The nanobody covered a largely hydrophobic patch of β-strands, bordered by loops and helices, on a 4'-phosphopantetheinyl transferase N-terminal domain-containing protein from Pseudomonadota. All structures and binding outcomes here were predicted by a model, and none was measured in an experiment.

Target sequence: MQKKSSSSYHAEQVLATMLPSPPFYFEICDTPKDQRALHKSELSLITGASIKRQQDFCTGRFCAHQVLEKMGYKDIPLLADQYGAPLWPSGITGSISHSGGKAAAVAVQKKTFAH

Starting nanobody: EVQLQASGGGLVQAGGSLRLSCAASGRTSDIVVMAWFRQAPGKEREFVTAILIIFGLKSYTDSVKGRFTISRDNAKNTVYLEMNSLKPEDTAVYYCATATRPSRVGGTDPEDYDYWGQGTQVTVSS

Predicted starting complex, target first:
């Protein structure tokens, strides 16, 4: 939940440091969600948060789960590091943002090279 | 319905530059991806670049990385393709395309895109 709200459509800075290969997968969520959209393991991430923050988080995570499902990652929790950044599955990079009561998520496969 | 108008093509010598534009009109609030494809004579239409409107995420086919840049106007609904260091192999008709809601992928397959412009010719002489 640490994305810049006023610049949710400008995730270029985070994703531009990688060389994403098409296709990129995305989801736009127009309807606020509640904790029913979360995996059980994600519930602790909203402990003590305001109702507004919980809705933003749940809506963002709902979007992210939809994106991951398109990429073949069903029913997995998207946890967070100590700074609140989503811990995407290995080989995946992505971003979650929200603005104006909506959320969006995008993710791409990282290219695999001899590294 | 979305209408797309591509423009800016022309004849240029190898090493030269061109700037293409694609203006969208109609139900533009539904647009989620804008892309450029190209088709050389005798070849299939191929992906060049795309931008995901919400995140500004840009993706390029390998042969144009570092030479081509897609960008979006602050006024929205218009994207540009800055083409630098042009090669004869870049000669093609360039088409802009959009994917609209509920599309959820910005892919390289032309069938991922709902609306297409008429195209603008780019010719790079050796």
């Amino acid at each position: 939940m640490q994305k810049k709200s006023s610049s949710s459509y400008h995730a270029e800075q985070v994703l531009a440091t990688m060389l994403p290969s098409p296709p990129f997968y995305f989801e736009i969520c127009d309807t606020p969600k509640d904790q029913r959209a979360l995996h059980k393991s994600e519930l602790s991430l909203i402990t003590g948060a305001s109702i507004k923050r919980q809705q933003d988080f749940c809506t963002g995570r709902f979007c992210a789960h939809q994106v991951l499902e398109k990429m073949g990652y069903k029913d997995i929790p998207l946890l967070a590091d100590q700074y609140g950044a989503p811990l995407w599955p290995s080989g995946i990079t992505g971003s979650i943002s929200h603005s104006g009561g909506k959320a969006a998520a995008v993710a791409v496969q990282k290219k695999t090279f001899a590294h | 319905e979305v209408q797309l108008q591509a423009s800016g093509g022309g004849l240029v010598q190898a090493g030269g530059s061109l700037r293409l534009s694609c203006a969208a009109s109609g139900r533009t609030s539904d647009i989620v991806v804008m892309a450029w494809f190209r088709q050389a004579p005798g070849k299939e239409r191929e992906f060049v670049t795309a931008i995901l409107i919400i995140f500004g995420l840009k993706s390029y086919t390998d042969s144009v990385k570092g030479r081509f840049t897609i960008s979006r106007d602050n006024a929205k609904n218009t994207v540009y393709l800055e083409m630098n260091s042009l090669k004869p192999e870049d000669t093609a008709v360039y088409y802009c395309a959009t994917a609209t809601r509920p599309s959820r992928v910005g892919g390289t397959d032309p069938e991922d895109y709902d609306y297409w412009g008429q195209g603008t010719q780019v010719t790079v002489s050796s």

Residues are numbered sequentially along each chain, not by an antibody scheme. Every swap was made on the incumbent, the best binder so far.

## Variant 1: R104V

R104V, in CDR3, made the nanobody less likely to bind, by the model. A long, charged side chain became short and hydrophobic, but neither design was placed reliably enough for contacts to explain the loss. The starting design stayed.

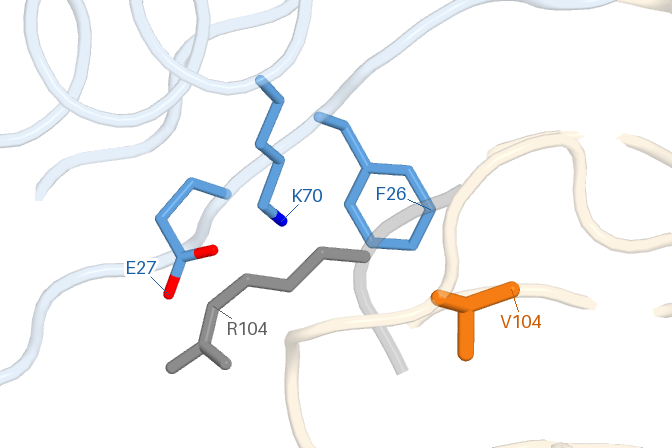
R104V is shown with the old side chain gray, the new one orange and target residues F26, E27 and K70 blue. Here and below, any dashes link polar atoms that lie close in one sampled model; the text follows the consensus of the predictions, so the two can differ.

## Variant 2: L57V

The CDR2 swap L57V came out behind in the prediction and was dropped. Valine kept the hydrophobic character with less reach, though without a trustworthy pose for either design the cause remained unclear.

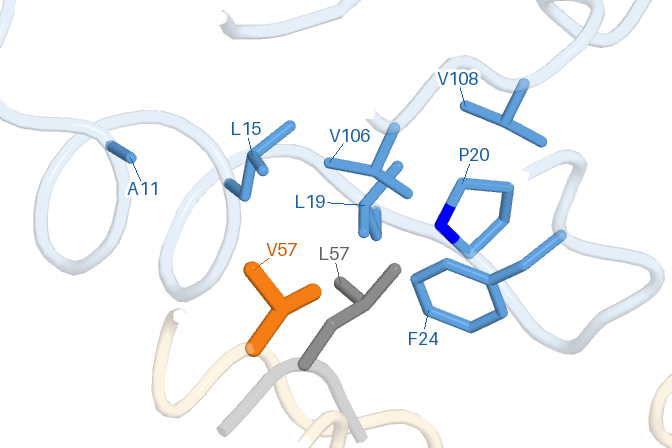
L57V is shown with target residues including L15, F24 and V106.

## Variant 3: G56R

G56R, in CDR2, gave a better predicted binder, which became the incumbent. The model could now position the nanobody, yet the arginine made no consistent contact with the target. Replacing a flexible glycine may have restricted the loop's shape.

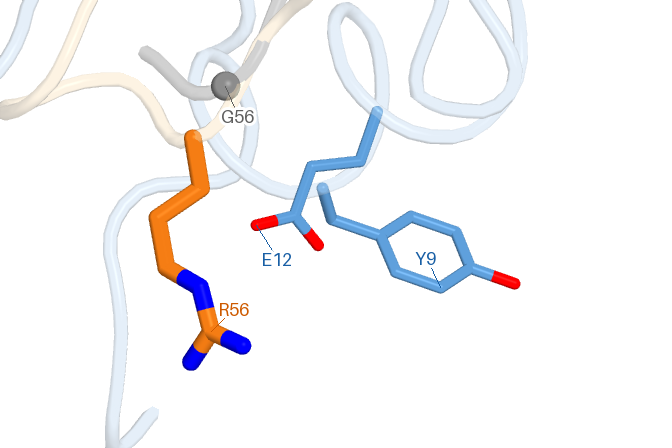
G56R appears with target Y9 and E12.

## Variant 4: V105I

With V105I in CDR3, the nanobody was a poorer predicted binder. Valine had only grazed target K70, which hardly explained why one extra carbon left the pose uncertain. The incumbent stood.

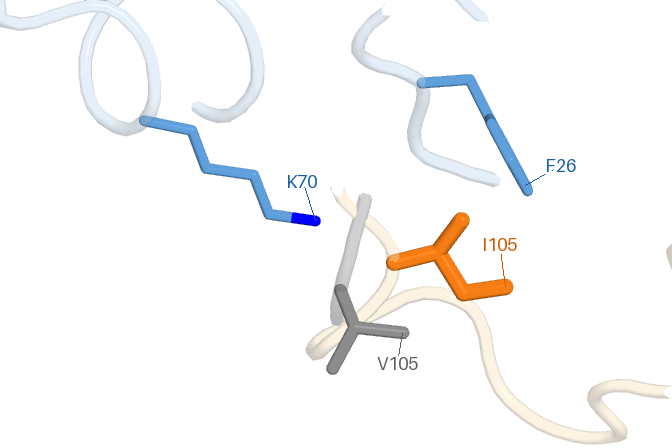
V105I is drawn with target F26 and K70.

## Variant 5: S103G, R104V and E111S

Three CDR3 swaps, S103G, R104V and E111S, left the prediction about level. Binder S103 had rested against target F26, while R104 had brushed target E27 and K70. Now G103 and V104 each made a backbone hydrogen bond to target E27, and the valine packed against target E27, Q66, V67 and K70. Binder position 111 had no lasting contact either way.

Elsewhere, binder S59 and V105 gained hydrogen bonds to the backbones of target P20 and F26, respectively, and binder Y60 met target L19. The added contacts brought no net benefit, and the swaps were not kept.

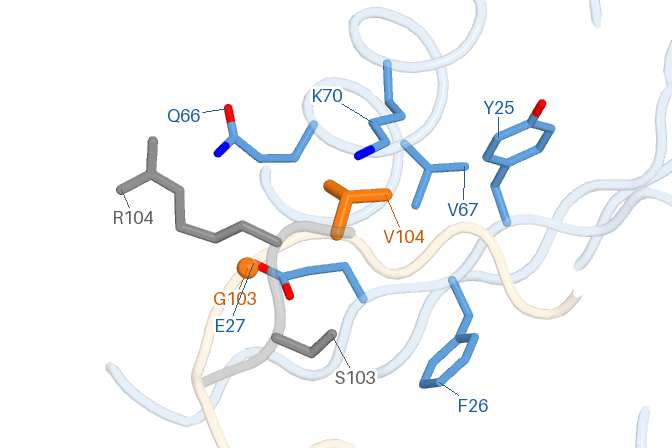
R104V and S103G are shown with target residues including F26, E27, Q66, V67 and K70.

## Variant 6: V32Y, A99M and V105F

V32Y in CDR1, together with A99M and V105F in CDR3, came out ahead in the prediction. Tyrosine preserved valine's packing against target F26 and I28 and added a hydrogen bond to target K102. Methionine lay against target F26, which the shorter alanine had scarcely reached. Binder F105 lost valine's faint contact with target K70 and found no steady partner.

Fuller coverage of target F26 plausibly helped, although no single swap could be credited. All three were carried forward.

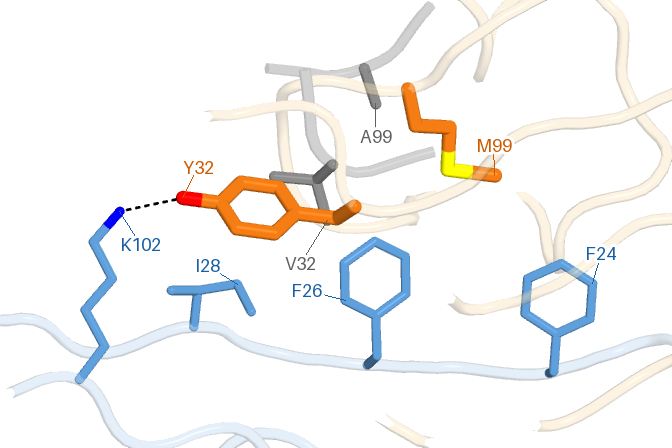
V32Y and A99M appear with target F24, F26, I28 and K102.

## Variant 7: F55M

The model rated F55M, in CDR2, less likely to bind. Both side chains lay on target S95, I96, S97, A104, A105 and V106, but binder Y32 lost its packing against target F26. A flat, rigid ring may have seated the nanobody on these strands better than a flexible methionine could. Phenylalanine stayed.

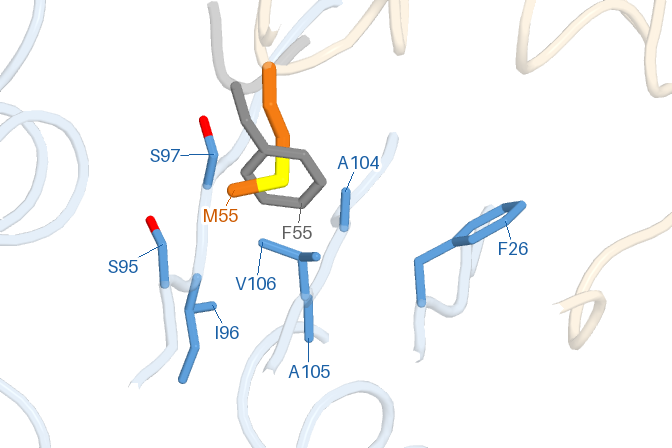
F55M is drawn with target F26, S95 to S97 and A104 to V106.

## Variant 8: Y32R, L52E and R101Y

Combining Y32R, L52E and R101Y, one in each CDR, gave a far poorer predicted binder. Binder Y32 had engaged target F26, I28 and K102, L52 had covered target F26 and V106, and R101 had skimmed target F26. Afterwards no reliable pose remained. Putting charges on a hydrophobic patch was a likely cause, since burying them strips away favorable interactions with water. All three swaps were discarded.

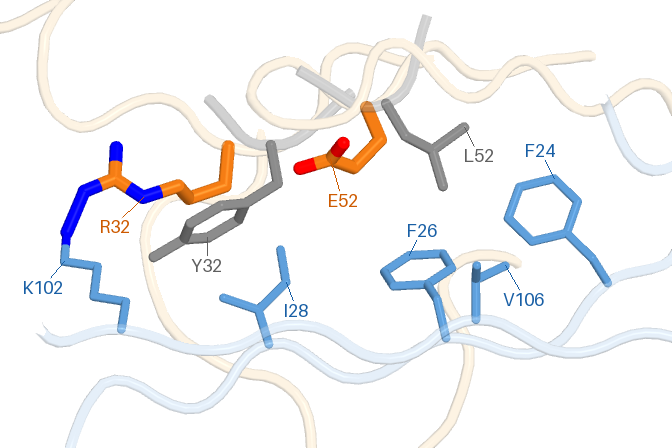
Y32R and L52E are shown with target F24, F26, I28, K102 and V106.

## Variant 9: Y32R

Y32R alone fell far behind in the prediction, so this swap sufficed for a large loss. The pose again became uncertain. Arginine removed the ring that had covered target F26 and I28, and its positive charge may have repelled target K102, formerly a hydrogen-bond partner. The incumbent kept tyrosine.

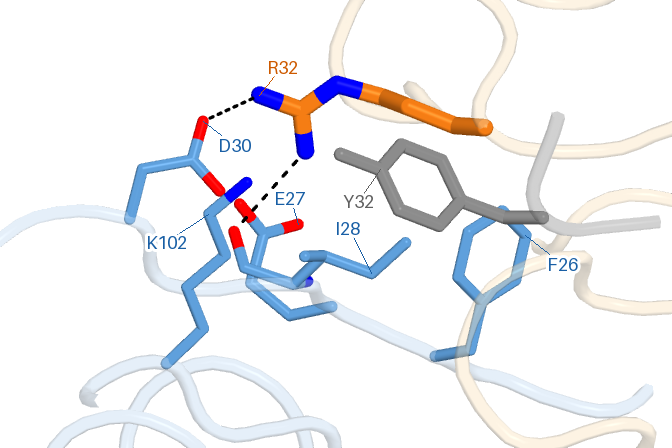
Y32R appears with target residues including F26, I28 and K102.

## Variant 10: S103Y

S103Y, in CDR3, left the design much less likely to bind, by the model, and was rejected. Serine had lightly touched target F24, Y25, F26 and K70, whereas tyrosine kept only the glancing contacts with F26 and K70. Its bulk perhaps kept the loop from settling beside the target strand.

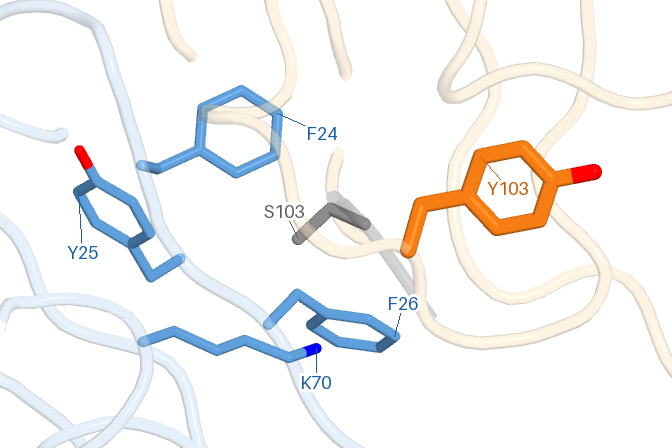
S103Y is drawn with target F24, Y25, F26 and K70.

## Variant 11: R56N

The CDR2 swap R56N made little difference to the prediction. In the incumbent, arginine by now leaned on target E12, a helix residue that asparagine only just reached. Neither that packing nor the positive charge seemed essential, but arginine was retained.

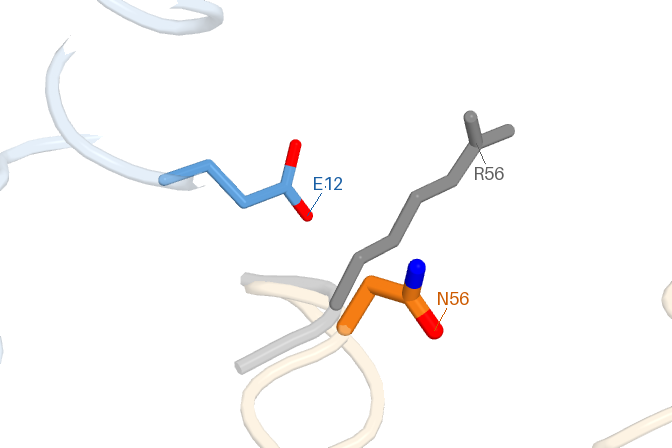
R56N is shown with target E12.

## Variant 12: S103G

On its own, S103G produced a better predicted binder and joined the incumbent. Serine's light contacts gave way to a hydrogen bond between the glycine backbone and that of target F26. Lacking a side chain, glycine probably let CDR3 approach the strand closely, consistent with tyrosine's poor showing. In variant 5, different companions and an earlier background may have masked this benefit.

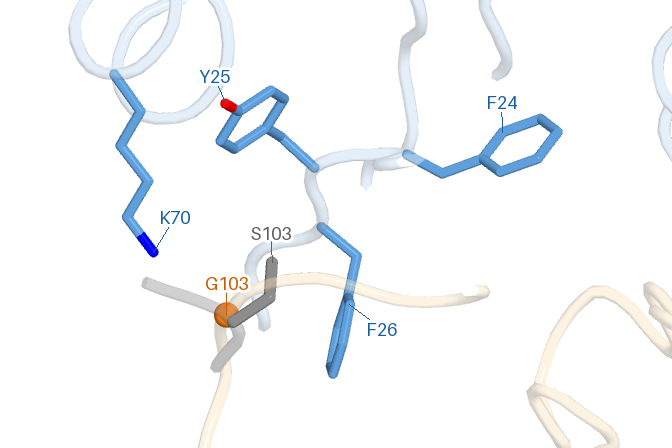
S103G appears with target F24, Y25, F26 and K70.

## Variant 13: R56L, R101D and G107L

R56L in CDR2, with R101D and G107L in CDR3, came out far behind in the prediction. Binder R56 had formed a salt bridge with target E12, while binder R101 and G107 had grazed target F26 and P22, respectively. The variant could not be placed confidently. Altered charge or lost loop flexibility could have been responsible, and none of the swaps was kept.

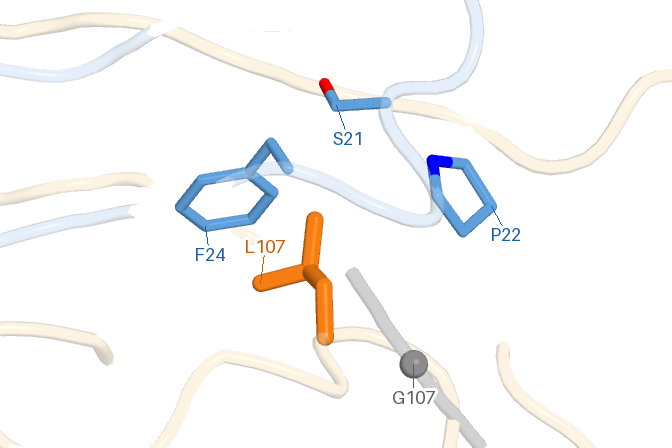
G107L is drawn with target S21, P22 and F24.

## Variant 14: G106W

G106W, in CDR3, yielded a much poorer predicted binder. Glycine had just touched target P22, and with tryptophan the model found no dependable pose. The large ring may have crowded that target loop or prevented a turn in CDR3. Glycine remained.

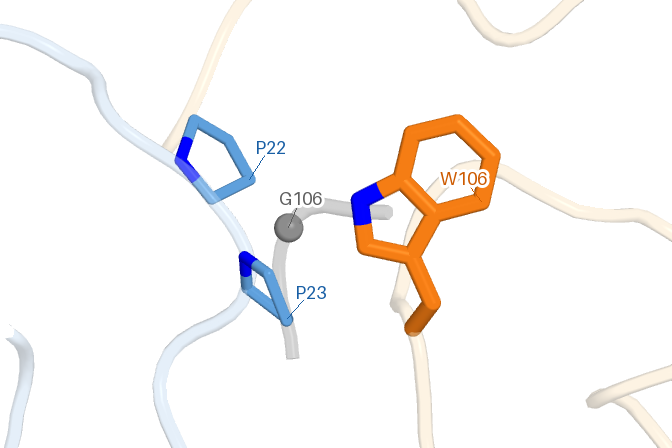
G106W, laid onto the earlier design's pose, is shown with target P22 and P23.

## Variant 15: T108P

T108P, in CDR3, made the nanobody far more likely to bind, by the model, and was adopted. Neither threonine nor proline held a contact with the target, although binder S59 gained packing against target F24. Proline restricts backbone rotation, so it may have helped indirectly by holding CDR3 in a suitable shape.

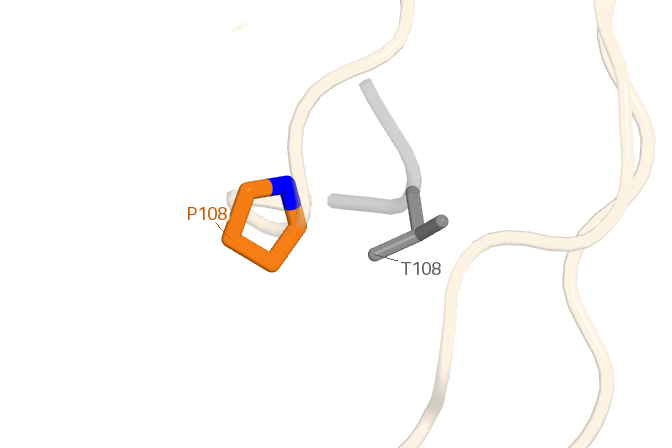
T108P is shown with no target residue close enough to be drawn.

## What the target wanted

The best design carried V32Y, G56R, A99M, S103G, V105F and T108P. It was a far better predicted binder than the start, with a confidently modelled interface.

Final nanobody: EVQLQASGGGLVQAGGSLRLSCAASGRTSDIYVMAWFRQAPGKEREFVTAILIIFRLKSYTDSVKGRFTISRDNAKNTVYLEMNSLKPEDTAVYYCATMTRPGRFGGPDPEDYDYWGQGTQVTVSS

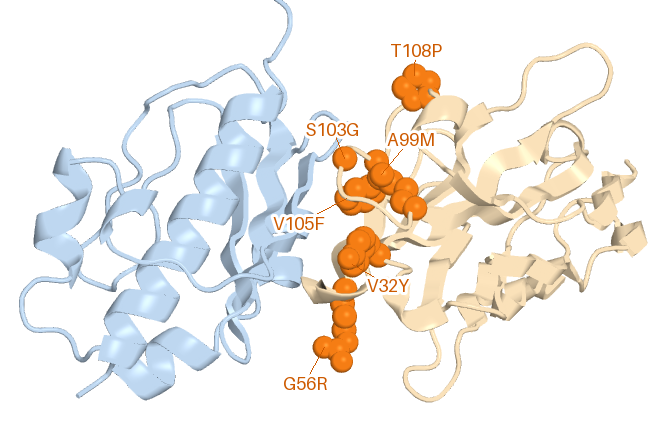
The final complex is shown with the target pale blue, the binder pale orange and side chains that differ from the start as orange spheres.

The predictions favored hydrophobic coverage of target F26, supplied by binder Y32, V33, L52, M99, P102 and F105. CDR2 extended that coverage, with I54 against target A104 and L57 against target L15, F24 and V106. At binder position 55, an aromatic ring suited the target strands spanning S95 to S97 and A104 to V106 better than methionine did.

They also favored a CDR3 that lay backbone to backbone with the target. In the final pose, binder G103 and F105 hydrogen-bonded to target F26 and F24, respectively, apparently supported by the proline at binder position 108.

The model's clearest warnings were against arginine at binder position 32 and bulky rings at 103 or 106. Extra contacts alone did not guarantee a better prediction, and residues that never steadily touched the target could still matter greatly.